The target was a CBS domain-containing protein from Alphaproteobacteria.

Target sequence: MYRIYSAPAGAEDIPPLERDRLLHKDVADMDEAIGWAAHMSRTGHAVLLIEGDDGTSLGAGEIASALRQRMS

Starting nanobody (VHH), numbered sequentially along the chain: QVQLQESGGGLVQAGGSLRLSCAASGRTSSTNTMGWFRQAPGKEREFVAAILWKFNIPYDADSVKGRFAISRDNAKNTVYLQMNSLKPEDTAVYYCAASTSKSGMSDLSRYLYWGQGTQVTVSS

The two are predicted to dock like this:
Amino acid sequence: MYRIYSAPAGAEDIPPLERDRLLHKDVADMDEAIGWAAHMSRTGHAVLLIEGDDGTSLGAGEIASALRQRMS
Amino acid sequence: QVQLQESGGGLVQAGGSLRLSCAASGRTSSTNTMGWFRQAPGKEREFVAAILWKFNIPYDADSVKGRFAISRDNAKNTVYLQMNSLKPEDTAVYYCAASTSKSGMSDLSRYLYWGQGTQVTVSS
């Protein structure tokens, strides 16, 4: 189980520590999480964090890198 | 205990390319992240690139973005760093590193195992 946190368009400055103000989506695996992050990025959202119940934690920079690999 | 062995360093002209390899051996099953750091003389060791092993997710530093690419060969327990468009500023000792963490891929403090380092020298 992975949770993806994103900021809505125009709200990119919401701090990641204020997660209750962020949009979130829960998915079953990492491939789905990256797919959702790609979708949110294409629609103008800032994708800030992916957390897994397996201890995985990816910040915005790591997510951006994963999206670049996916697009190439 | 994980042992890391780098190879592929050397002298290259600016604009050239090198590929570094790092083979891991020992108790590699607990290793979740492998990557590369570098240290130029008089500078602190800095993050270059890492890969989250299970998901094959790469992450690179802004200073090398678009020029360096990290990859892995799961069967050989080996990571590679393809370095293209090399600049004199890339001159450093490059260290392979491994972590048991699945987070903080650029965080030096999370890397427990280190190789001996390989010198990369980029001449103008």

All structures and binding outcomes described here were computed, and none came from an experiment.

The I57P mutant, in CDR2, was predicted to bind far more weakly than its parent, the starting design. Binder Ile57 had rested against the target's helical residues Met30 and Ala66, whereas the mutant could not be placed reliably. Proline shortens the hydrophobic reach and constrains the backbone, and either effect may have disturbed the fit.

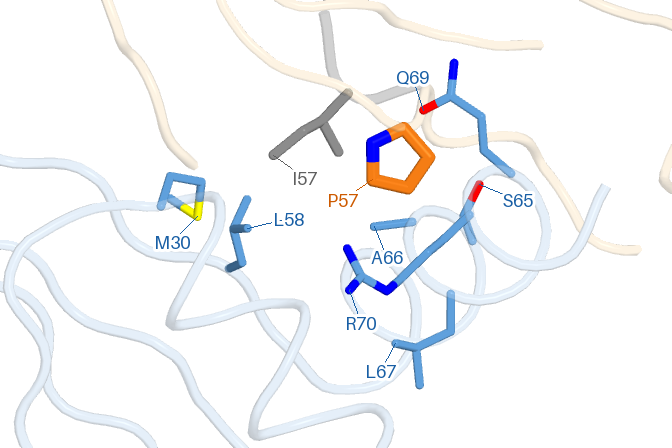
I57P laid onto the parent's pose near target Met30, Ala66 and Gln69, with the old side chain in gray, the new one in orange and target residues in blue. These views use one predicted model apiece and draw its polar contacts as dashes; only those that persist from model to model count as bonds in the text.

F55L, also in CDR2, was expected to reduce affinity. Binder Phe55 had contacted target Met30, and with leucine the binding mode became uncertain. Aromatic rings pair well with methionine, so hydrophobicity alone may have been insufficient here.

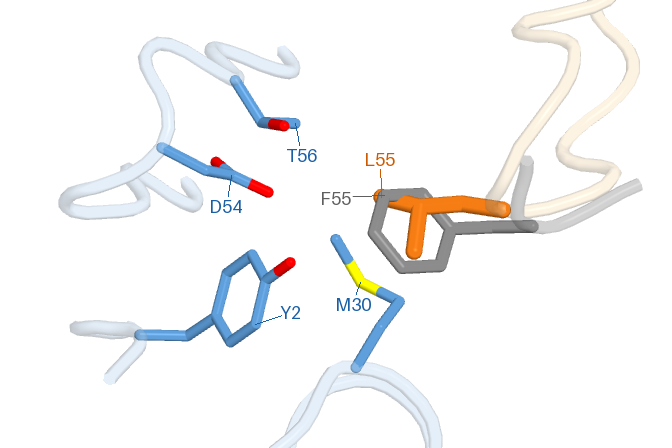
F55L with target Tyr2, Met30, Asp54 and Thr56.

The CDR2 edit Y59R was predicted to diminish binding sharply. Binder Tyr59 had lain over Gly61 and Glu62 of a target helix, but no dependable pose emerged with arginine. Despite the nearby acid, a flexible cation apparently could not replace a flat ring on the surface left open by glycine.

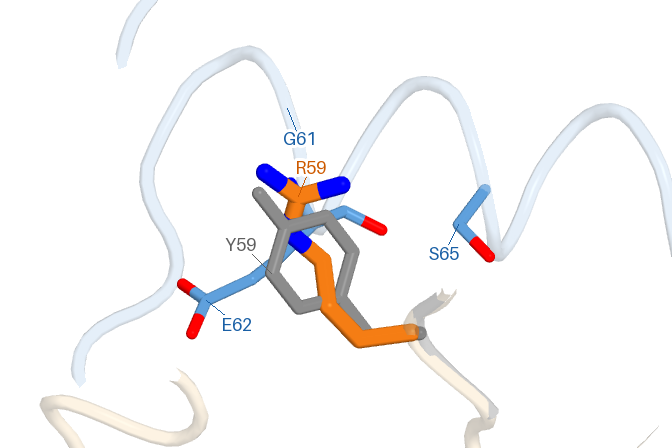
Y59R laid onto the parent's pose beside target Gly61, Glu62 and Ser65.

In CDR3, K102G underperformed in silico. Binder Lys102 had hydrogen-bonded to the backbone of target Asp54, lain along Gly55 and Thr56, and paired backbone to backbone with Ser57 in a target strand. The mutant's placement was unresolved, perhaps because glycine both removed the side-chain contacts and loosened the loop.

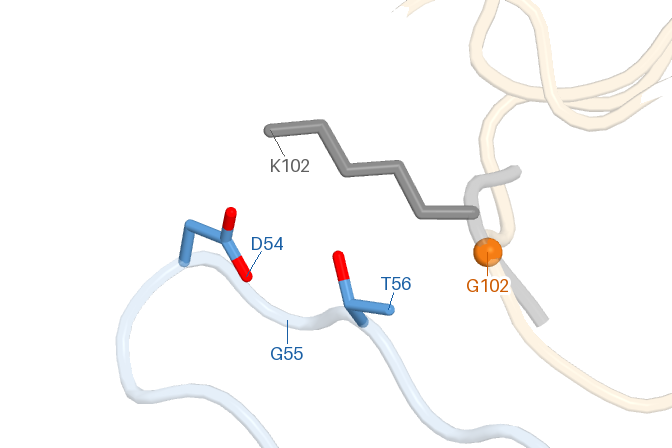
K102G with target Asp54, Gly55 and Thr56.

A large loss of affinity was expected from M105K, another CDR3 edit. Binder Met105 had leaned on target Glu62 and formed a backbone hydrogen bond to it. Lysine offered a complementary charge yet gave no credible pose, suggesting that methionine's nonpolar contact mattered more than a possible ion pair.

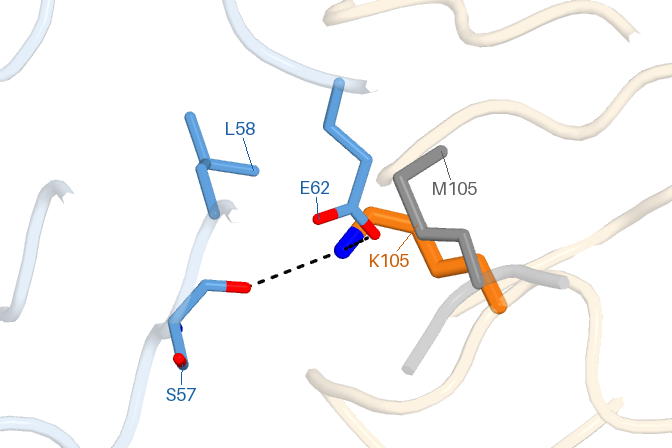
M105K with target Ser57, Leu58 and Glu62.

P58L, in CDR2, was predicted to boost binding. Binder Pro58 had touched target Gln69 and made a backbone hydrogen bond to target Ser65. Leucine kept both interactions and added a backbone hydrogen bond to Gln69, plausibly because replacing proline frees an amide NH and relaxes the chain. This mutant became the parent.

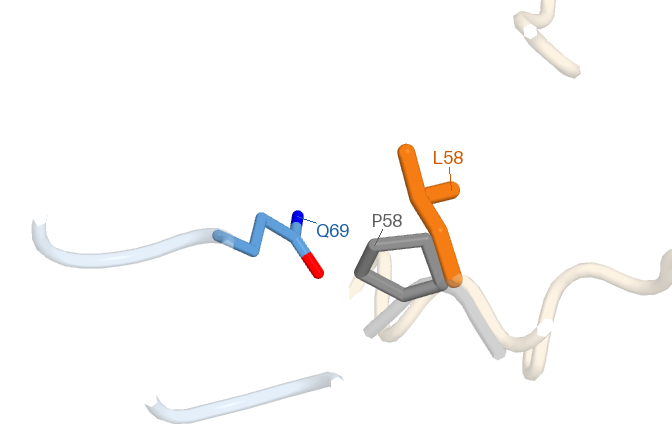
P58L with target Gln69.

On that background, I57Q underperformed by a wide margin in silico. The parent's Ile57 had sat against target Met30, while the glutamine mutant lacked a well-defined pose. Together with I57P, this suggested a need for a nonpolar side chain on an unconstrained backbone.

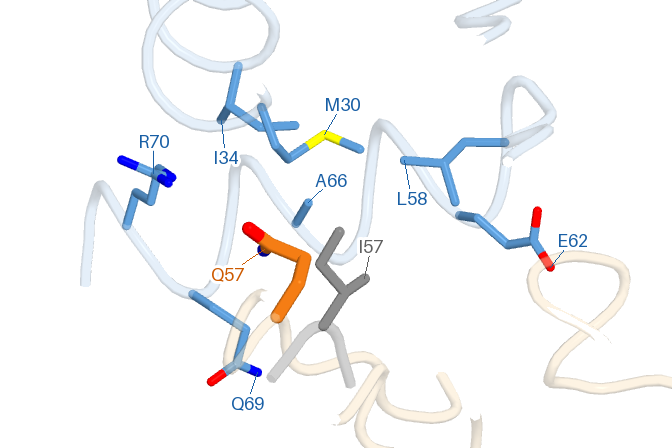
I57Q with target residues including Met30, Glu62 and Ala66.

The Y59H mutant was predicted to bind more tightly. Histidine retained tyrosine's contacts with target Gly61 and Glu62, and also touched and hydrogen-bonded to Ser65, although binder Leu58 lost its backbone bond to that serine. Unlike arginine, the imidazole preserved a flat ring, and it probably placed a polar atom better than tyrosine had. Y59H was carried forward with P58L.

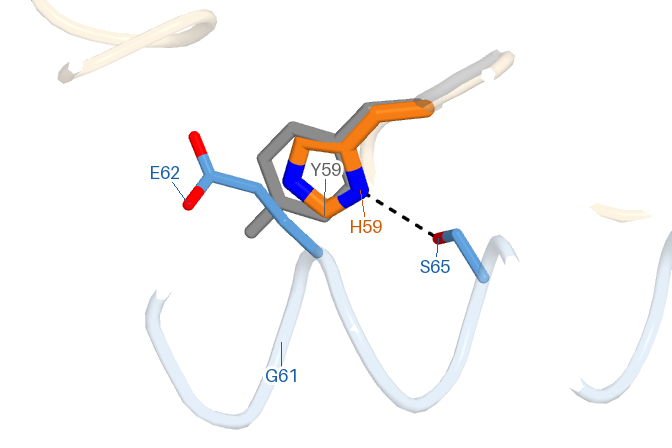
Y59H with target Gly61, Glu62 and Ser65.

The CDR2 edit N56T was expected to reduce affinity. Asparagine and threonine at this binder position both formed a backbone hydrogen bond to target Gln69, so the contacts did not explain the result. A branched residue may have suited the loop's conformation less well.

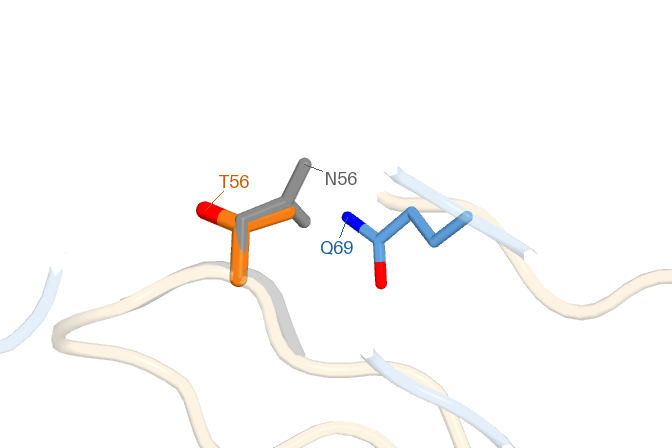
N56T with target Gln69.

The double mutant F55Y/L58E underperformed in silico. Binder Tyr55 kept phenylalanine's contacts with target Tyr2 and Met30 and added hydrogen bonds to Tyr2 and Asp54. Binder Glu58 engaged target Gln69 as leucine had, and binder Lys102 gained a salt bridge to target Asp54. The cost of stripping water from the new polar groups may have outweighed these bonds, but neither edit was tested alone.

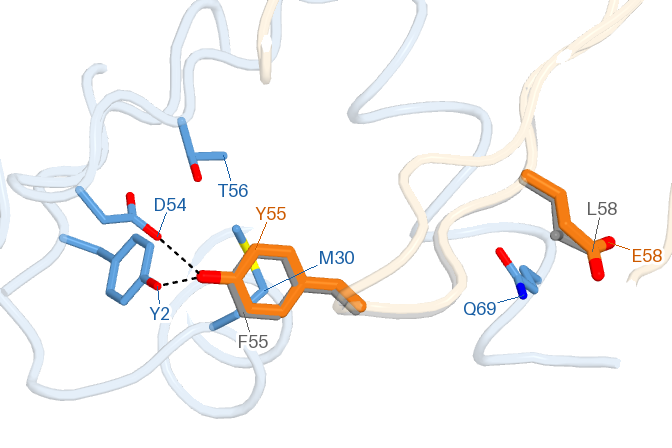
F55Y/L58E with target Tyr2, Met30, Asp54, Thr56 and Gln69.

K102T was predicted to diminish binding greatly. Threonine touched and hydrogen-bonded to target Thr56 but lost lysine's interactions with Asp54, Gly55 and the Ser57 backbone. Binder Ile57 also shifted from target Met30 to Ala66. As with glycine, the short residue seemed unable to span this stretch of the target.

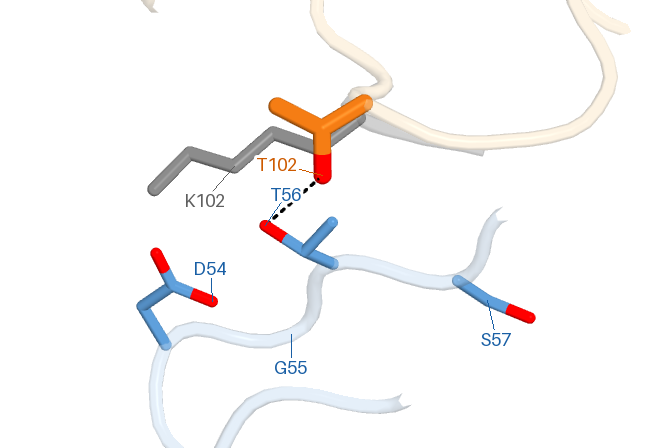
K102T with target Asp54, Gly55, Thr56 and Ser57.

W53L/S103G outperformed the parent in silico. In CDR2, neither Trp53 nor Leu53 made sustained contact with the target. In CDR3, Ser103 had rested on target Ser57, whereas glycine only grazed Ser57, Leu58 and Glu62. Binder Gly104 gained a backbone hydrogen bond to target Glu62, and binder Ile57 gained contact with Ala66. A more pliable CDR3 may have settled closer, although the edits' contributions could not be separated. Both joined P58L and Y59H in the new parent.

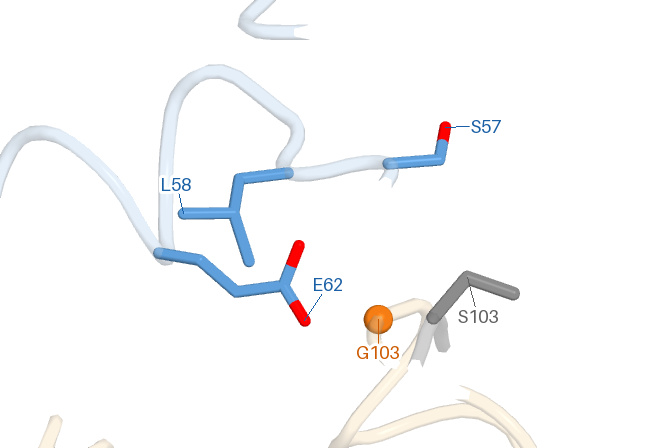
The S103G edit of W53L/S103G with target Ser57, Leu58 and Glu62.

The G103N mutant was predicted to bind more weakly. Asparagine restored a firmer contact with target Ser57, and binder Phe55 reached target Thr56. However, the bond from binder Gly104 to target Glu62 disappeared, as did the contact of binder Ile57 with Ala66. This supported the inference that a side chain at position 103 hindered the neighboring backbone's approach.

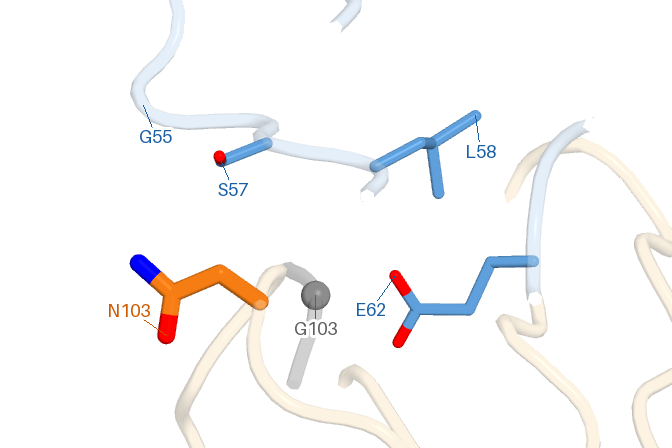
G103N with target Gly55, Ser57, Leu58 and Glu62.

F55R/K102N was expected to reduce affinity substantially. Binder Arg55 still touched target Met30 but replaced the ring's packing against Tyr2 with a hydrogen bond. Binder Asn102 kept the contact with target Thr56 and the backbone pairing with Ser57, but no longer reached Asp54 or Gly55. The parent's salt bridge between binder Lys54 and target Asp54 was also lost. Either edit could have been responsible, since other replacements at both positions had fared poorly.

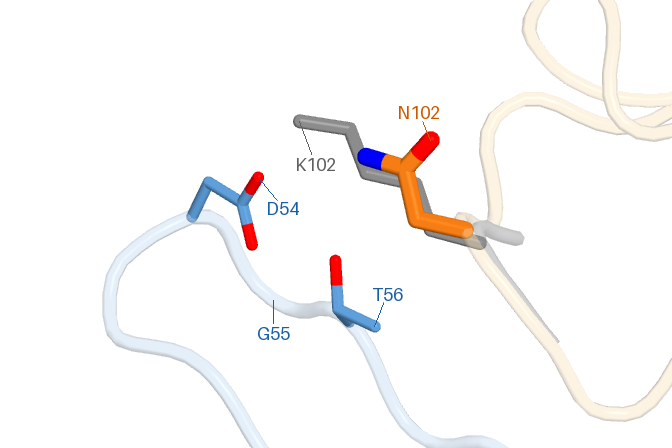
The K102N edit of F55R/K102N with target Asp54, Gly55 and Thr56.

L58P/M105F fell far below the parent in silico. Binder Leu58 and Met105 had provided packing and backbone hydrogen bonds to target Gln69 and Glu62, respectively, and the mutant had no trustworthy pose. Proline reversed an earlier favorable edit, and phenylalanine may have been too rigid or bulky beside Glu62, but their shares of the loss were unknown.

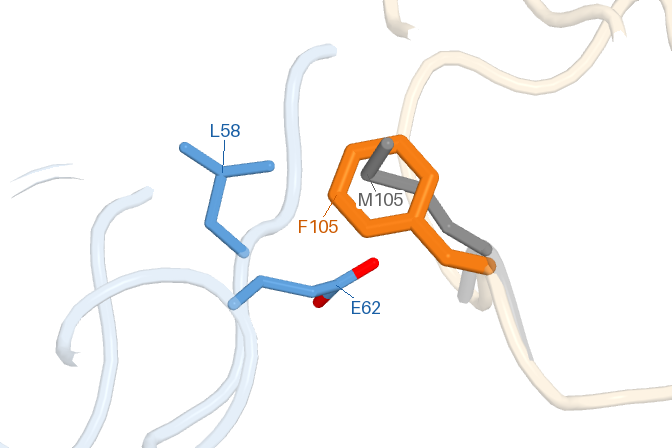
The M105F edit of L58P/M105F laid onto the parent's pose beside target Leu58 and Glu62.

Much weaker binding was predicted for F55L/M105R. In the parent, Phe55 had met target Tyr2 and Met30, and Met105 had met Glu62, but the mutant's orientation was unclear. The pair combined a previously unfavorable edit with another cation at position 105, so both may have contributed.

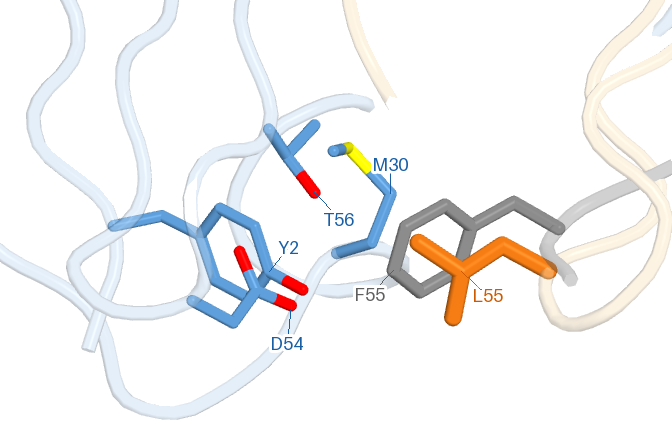
The F55L edit of F55L/M105R with target Tyr2, Met30, Asp54 and Thr56.

M105N was predicted to diminish binding markedly. Asparagine preserved methionine's packing and backbone bond with target Glu62 and added a side-chain hydrogen bond to it, while binder Gly104 gained a backbone pairing with target Ser57. These gains did not account for the outcome. Methionine's long, flexible, nonpolar side chain may have supplied a fit that none of its replacements matched.

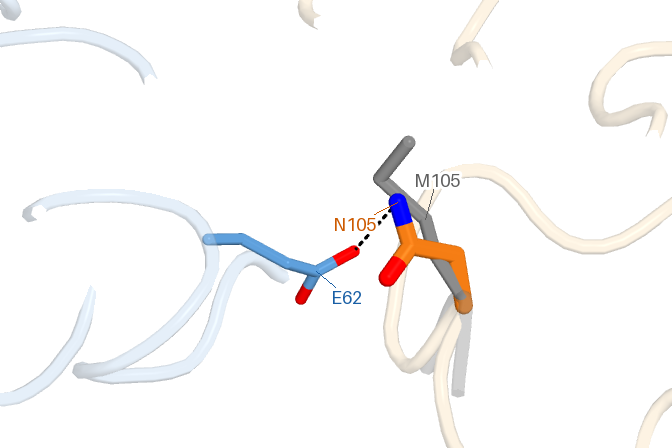
M105N with target Glu62.

The best design overall was therefore W53L/P58L/Y59H/S103G, which had a confidently modelled interface and was predicted to bind far more tightly than the starting nanobody.

Final sequence: QVQLQESGGGLVQAGGSLRLSCAASGRTSSTNTMGWFRQAPGKEREFVAAILLKFNILHDADSVKGRFAISRDNAKNTVYLQMNSLKPEDTAVYYCAASTSKGGMSDLSRYLYWGQGTQVTVSS

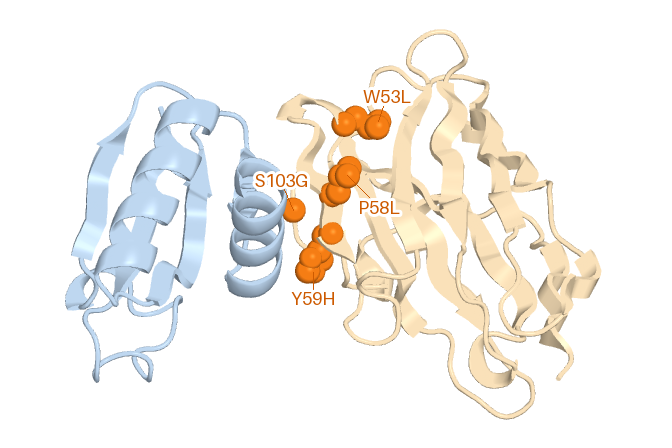
The final complex, with the target in pale blue, the binder in pale orange and side chains that differ from the start as orange spheres.

Overall, the predictions favored a binder that held the target's helical surface mainly through CDR2 and the adjacent strand through CDR3. In CDR2, they favored aromatic Phe55 against target Tyr2 and Met30, nonpolar Ile57 near Ala66, and Asn56 and Leu58 with their backbones bonded to Gln69. A compact polar ring, His59, suited target Gly61, Glu62 and Ser65, while binder Lys54 paired with target Asp54. In CDR3, they favored the long side chain of Lys102 along target residues 54 to 57, glycine at position 103 (introduced together with Leu53), and flexible, nonpolar Met105, which joined the Gly104 backbone in engaging target Glu62.

The predictions argued against proline at binder positions 57 and 58, polar replacements for Ile57 or Met105, loss of the ring at position 55 or 59, and shorter residues at 102. Cations placed near target Glu62 brought no predicted benefit, and added hydrogen bonds did not reliably help where they came at the expense of nonpolar character.